A surface that mixes exposed hydrocarbon with charged groups poses a double problem: a partner must cover the greasy side chains without stranding the charges away from water. The site studied here, on a response regulatory domain-containing protein from Methylobacteriaceae, was such a surface, spread over helices and loops. The binder was a 78-residue miniprotein. Nothing here was measured; every structure and outcome was computed.

Target sequence: MTDAPNAKTALVVEDEMLFRLEVRDLLEAEGYAVVEAGNAAQALERLDEGVVLVVTDVRMPGSMDGLALAREVTRRRTDVAVVVVSAQMTPRPGDLPEHVPFVERPFLEKGFHAALDRAEAARTTRR

Starting binder: SIFNYLKTLFNGELDDPDFDQGKYARRQLKRILKVVSKEELKEALKDFLKRIEENPELIKPGQKEVIKKIVKEIIKEL

Each variant was made from the incumbent, the best design up to that point, and compared with it.

## Variant 1: positions 14 and 28

L14→I + Q28→R seemed to enhance predicted affinity. In the binder's loop, I14 still lay against target P106 and L108, though it gave up F107. On the second helix, Q28 had only grazed target E22, whereas arginine formed a salt bridge with it and a hydrogen bond to the target backbone at F107. Binder Y5 also gained a hydrogen bond to target E22, and binder R31 a salt bridge to E109. The new polar links plausibly helped, although neither edit was tested alone. Both were carried forward.

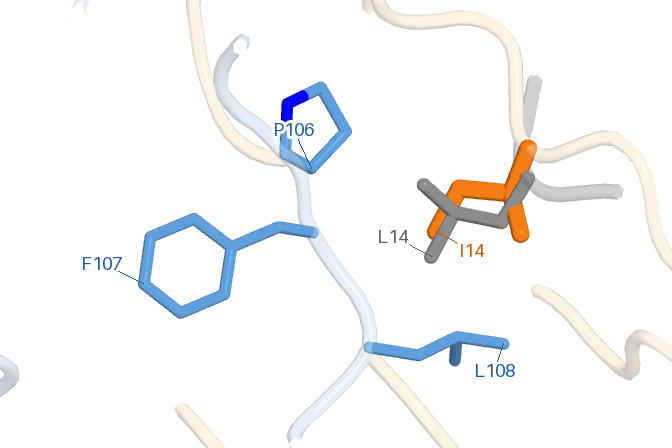
L14→I beside target P106, F107 and L108, with the old side chain gray, the new one orange and target residues blue. These views use one predicted model apiece and draw its polar contacts as dashes; the text counts only contacts that most of the models share.

## Variant 2: position 24

Y24→K likely disfavored complex formation, and by a large predicted margin. On the second helix, tyrosine had covered target P106 and L108 and hydrogen-bonded to the F107 backbone. Lysine made no lasting contact, and the binder's I14 and Y5 lost interactions too. A flexible, charged side chain probably suited this nonpolar patch poorly. Y24 stayed.

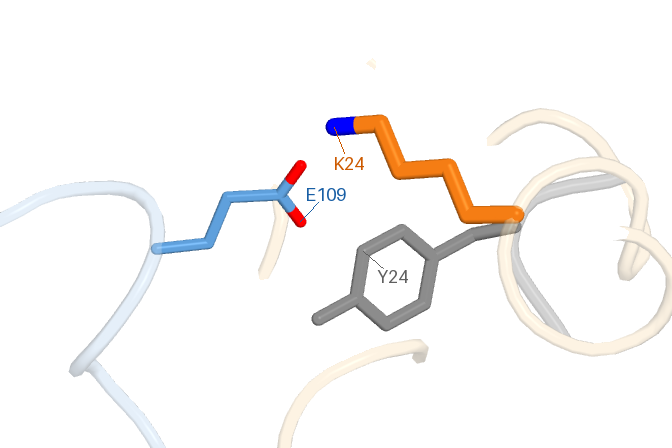
Y24→K near target E109, with the old binder laid onto the new pose.

## Variant 3: position 16

The D16→M variant was predicted to bind less tightly than the incumbent. The loop aspartate had rested against target L108 and paired with K110. Methionine, unable to form that ion pair, only brushed P106, and binder I14 came away from the target. This suggested that the aspartate helped hold the loop in place, and it was retained.

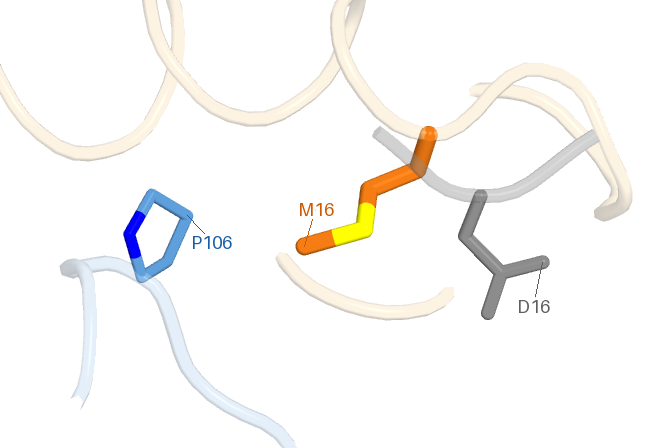
D16→M near target P106, with the old binder laid onto the new pose.

## Variant 4: positions 2, 7 and 28

Relative to the incumbent, I2→E + K7→Y + R28→I weakened the modelled association. On the first helix, position 2 still met target L18, while position 7 lost a marginal contact with Q88. Isoleucine at 28 could supply neither the salt bridge to target E22 nor the hydrogen bond to F107. Binder Y5 and D16 also lost contacts. Removing arginine was a plausible cause, though not isolated, and all three edits were dropped.

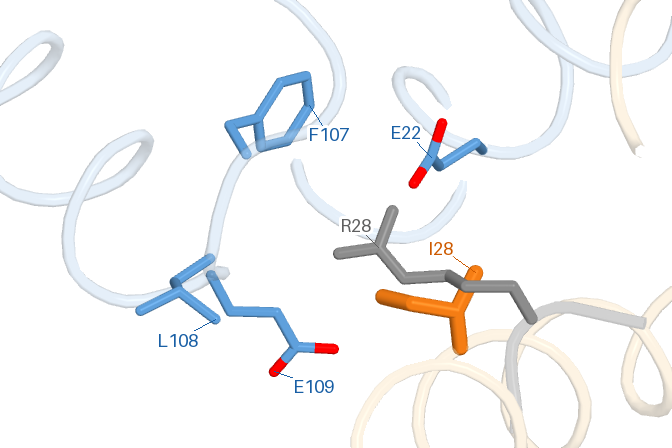
R28→I with target E22, F107, L108 and E109.

## Variant 5: positions 11, 14 and 32

With N11→K + I14→M + I32→E swapped in, the binder ended up far weaker in prediction. No reliable placement on the target emerged, so new contacts could not be read. Binder N11 had been outside the interface, but I14 had met target P106 and L108, and I32 had met L18. A carboxylate facing that leucine may have been costly. The incumbent stood.

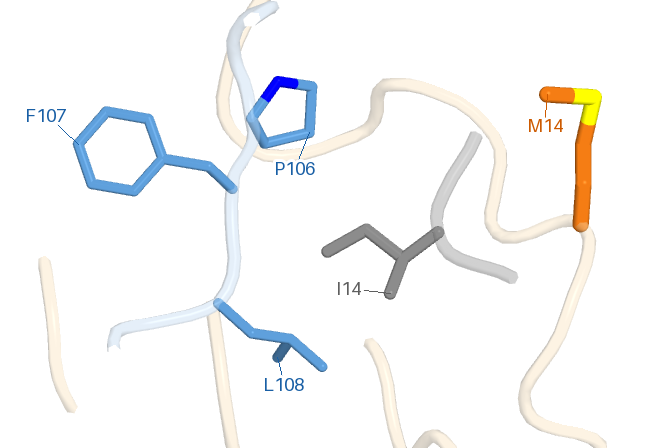
I14→M with target P106, F107 and L108, the variant laid onto the earlier design's pose.

## Variant 6: positions 14 and 16

I14→E + D16→N seemed to diminish predicted affinity sharply. Again the binding geometry was uncertain. The edits put a charge where the binder's loop had covered target P106 and L108, and removed the charge that had paired with K110. Either could have unsettled the loop, and neither was kept.

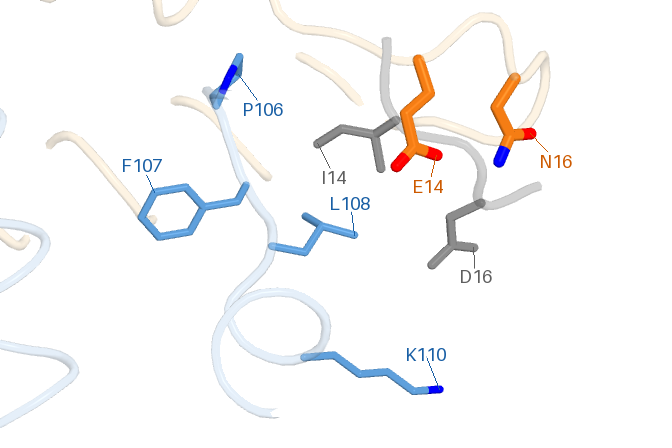
I14→E + D16→N with target P106, F107, L108 and K110.

## Variant 7: position 1

S1→T likely disfavored formation of the modelled complex. Both residues made the same backbone hydrogen bond from the binder's amino terminus to target E16, so the contacts did not explain the loss. Serine remained.

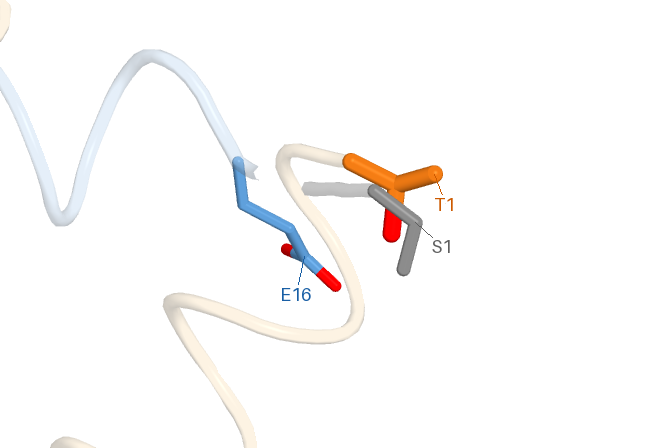
S1→T beside target E16.

## Variant 8: positions 4 and 13

The N4→H + E13→L variant was computed to bind far less tightly than the incumbent. On the first helix, N4 had hydrogen-bonded to target E16; histidine leaned against E16 and F19 without that bond. Loop position 13 lost its faint contact with target P106. Binder T8 also left target R105, and I14 left P106 and L108. The disturbance thus spread beyond the edited sites, and both edits were discarded.

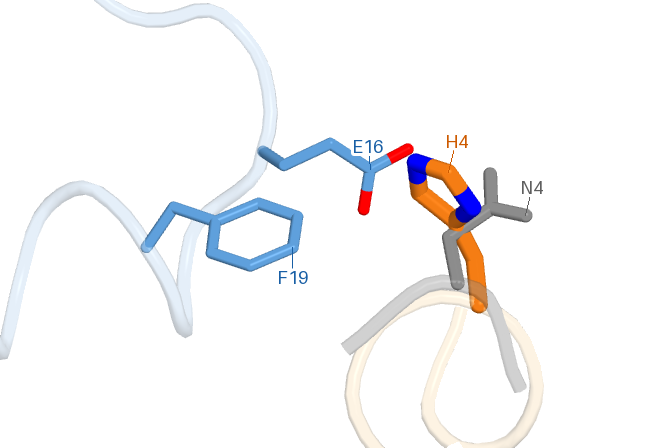
N4→H with target E16 and F19.

## Variant 9: positions 14, 32 and 35

Against the incumbent, I14→R + I32→V + V35→T greatly weakened the predicted association. Arginine at 14 abandoned target P106 and L108, and binder D16 lost L108 as well. On the second helix, V32 still reached target L18, but the more polar T35 only skimmed M17 and L21. Thinner cover of two nonpolar patches probably outweighed a new salt bridge from binder R28 to target E109. Nothing was carried forward.

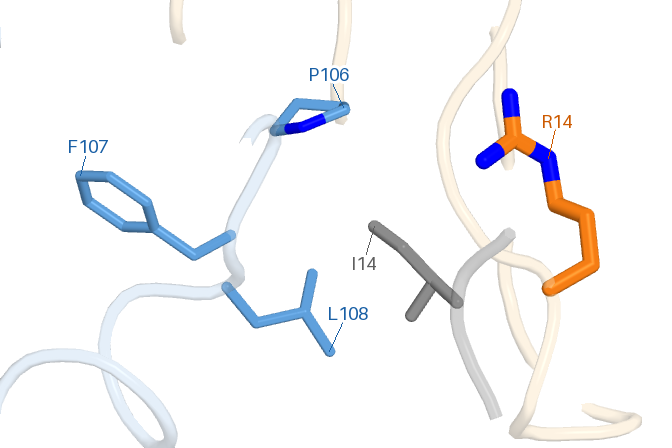
I14→R with target P106, F107 and L108.

## Variant 10: positions 4 and 5

Swapping in N4→K + Y5→V left a much weaker predicted binder, with no trustworthy docking arrangement. Binder Y5 had spanned target L18, F19 and E22 and hydrogen-bonded to the last. Valine offered neither that reach nor a hydroxyl, and lysine displaced the asparagine bonded to target E16. The two effects could not be separated, and both edits were rejected.

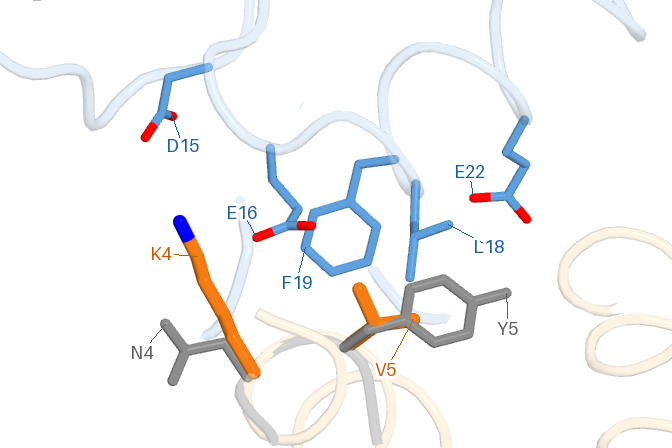
N4→K + Y5→V with target D15, E16, L18, F19 and E22.

## Variant 11: positions 13 and 16

E13→D + D16→N seemed to lower the computed affinity. Neither new loop residue held on to the target, and binder I14 lost target P106. Asparagine is about the size of aspartate but neutral, so the loss of the K110 salt bridge and L108 contact pointed to a role for charge, as with methionine earlier. E13→D may also have contributed. The incumbent was unchanged.

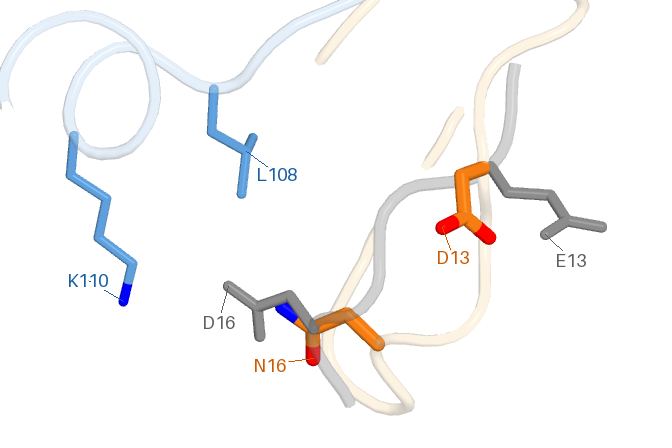
E13→D + D16→N with target L108 and K110.

## Variant 12: position 8

T8→E likely made the modelled complex less favorable. On the first helix, threonine had sat against target F19 and R105. Glutamate kept F19 and formed a salt bridge with R105, but binder Y5 lost its hydrogen bond to target E22. The ion pair perhaps failed to repay the cost of drawing a carboxylate out of water beside an aromatic ring. The edit was not adopted.

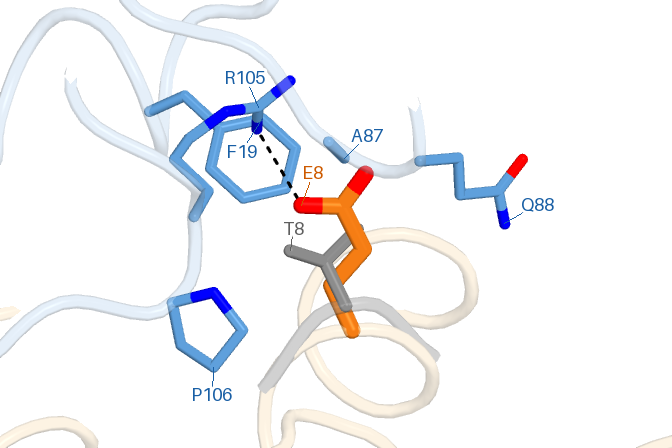
T8→E with target F19, A87, Q88, R105 and P106.

## Variant 13: position 28

The R28→Y variant was expected to bind less tightly than the incumbent. Tyrosine preserved the packing against target E22 and the hydrogen bond to the F107 backbone, but not the salt bridge; binder D16 also slipped off target L108. Since much of arginine's role was reproduced, the loss suggested that its positive charge mattered. R28 stayed.

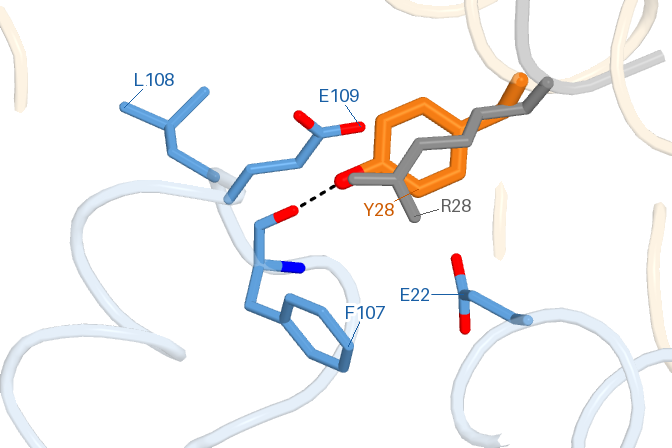
R28→Y with target E22, F107, L108 and E109.

## Variant 14: positions 1 and 35

Compared with the incumbent, S1→D + V35→E weakened the predicted association. Position 1 lost its backbone hydrogen bond to target E16, possibly through repulsion between like charges. Glutamate at 35 kept target L21 but lost M17, bringing charge to a nonpolar patch. Both edits were set aside.

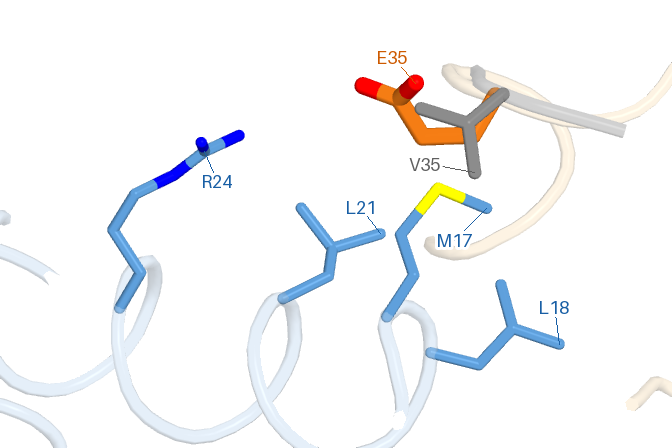
V35→E with target M17, L18, L21 and R24.

## Variant 15: position 32

With I32→A swapped in, the binder ended up stronger in prediction. Alanine touched target L18 just as isoleucine had, so the contacts offered no explanation. Reduced crowding or alanine's preference for helices might have helped; valine here had been tried only alongside other edits. This variant became the incumbent.

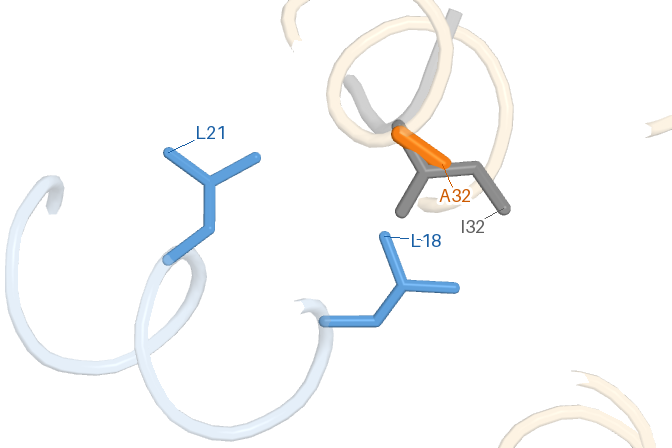
I32→A with target L18 and L21.

## Variant 16: positions 5, 11 and 31

Y5→H + N11→R + R31→D seemed to diminish modelled affinity severely, and the complex could not be placed with any certainty. Histidine offered less nonpolar surface than tyrosine for target L18 and F19. Aspartate reversed the charge of binder R31, which had paired with target E109, while position 11 had made no lasting contact. No single edit could be blamed, and none was kept.

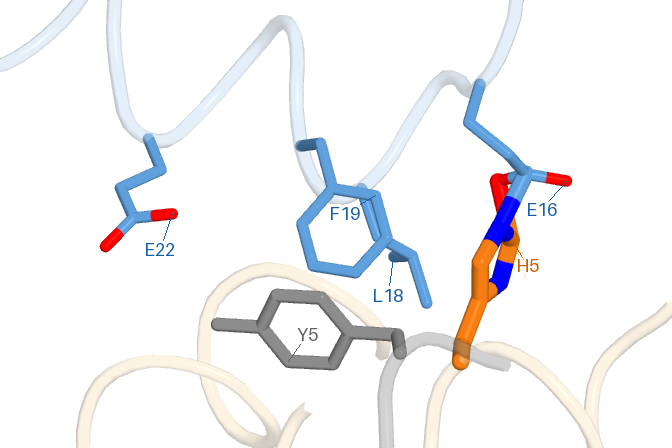
Y5→H with target E16, L18, F19 and E22.

## Variant 17: positions 8, 13 and 24

T8→V + E13→H + Y24→L likely favored formation of the predicted complex. Valine, a nonpolar match for threonine's shape, kept target F19 and R105 and added A87. Position 13 remained clear of the target. Leucine at 24 only grazed target P106 and F107, giving up tyrosine's hydrogen bond, while binder D18 and R28 gained salt bridges to target K110 and E109, respectively. Tyrosine was therefore dispensable in this setting, and the earlier loss may have owed more to introducing lysine. All three edits were carried forward, with no individual credit assignable.

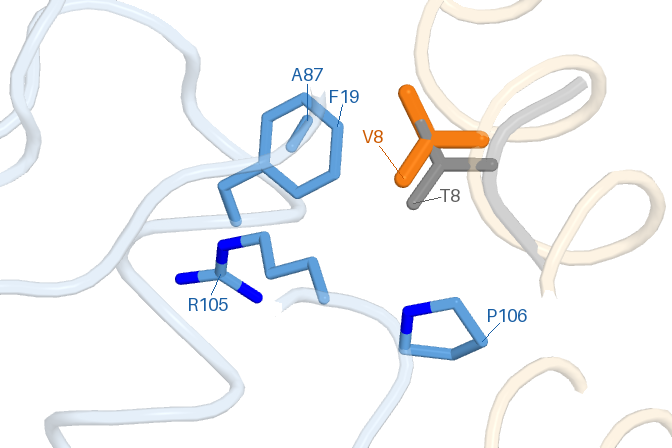
T8→V with target F19, A87, R105 and P106.

## Variant 18: position 23

The K23→P variant was predicted to bind less tightly than the incumbent. Neither residue engaged the target, but proline lacks a backbone amide hydrogen and may have distorted the second helix. Binder H13 and L24 gained contacts with target P106, while I14 lost F107 and L108, and D16 lost L108. Lysine was retained.

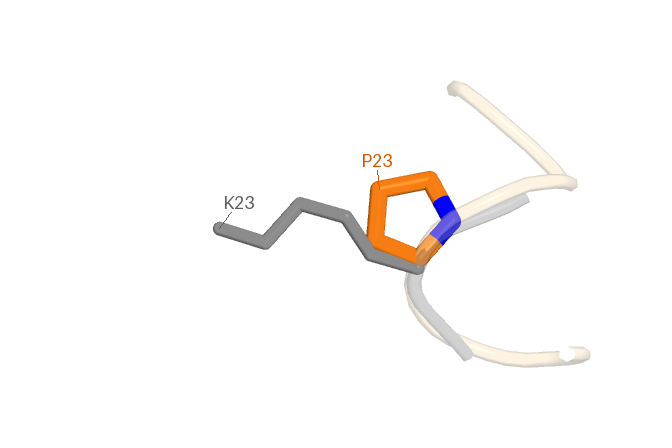
K23→P, with no target residue close enough to be drawn.

## What the target asked of a binder

The best design was variant 17, which differed from the start by T8→V + E13→H + L14→I + Y24→L + Q28→R + I32→A. It was predicted to bind far better than the starting binder, with a confidently modelled interface.

Final binder: SIFNYLKVLFNGHIDDPDFDQGKLARRRLKRALKVVSKEELKEALKDFLKRIEENPELIKPGQKEVIKKIVKEIIKEL

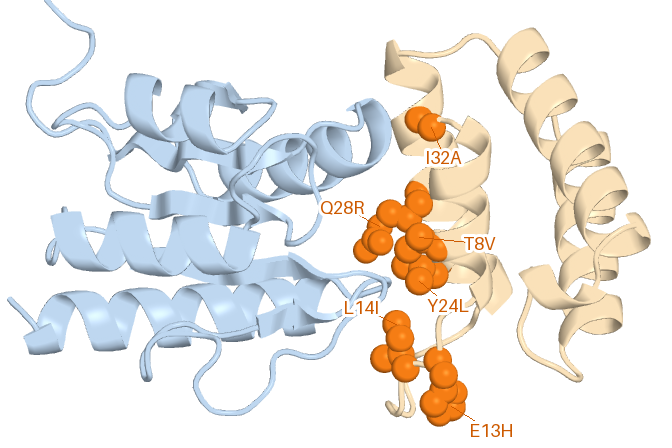
The final complex, with the target pale blue, the binder pale orange and side chains that differ from the start as orange spheres.

The predictions favored nonpolar cover for the target's exposed hydrocarbon. Binder Y5 spanned target L18 and F19, V8 met F19 and A87, and I14 covered P106 through L108. A small residue sufficed at binder position 32 against target L18, with V35 beside it on M17 and L21. Position 24 accommodated tyrosine or leucine.

Around these patches, the predictions favored complementary polar groups. Binder R28 linked target E22, E109 and the F107 backbone, while D16, joined by D18, paired with target K110. Binder S1, N4 and Y5 supplied hydrogen bonds to target E16 and E22. Binder R27 paired with target E109, and R31 and K34 with D25, although those roles were not tested singly.

Single edits argued against glutamate at binder position 8, lysine at 24, proline at 23, threonine at 1 and losing the charge at 16 or 28. Combined edits argued, less conclusively, against charges at 14, 32 and 35 and against replacing N4 or Y5.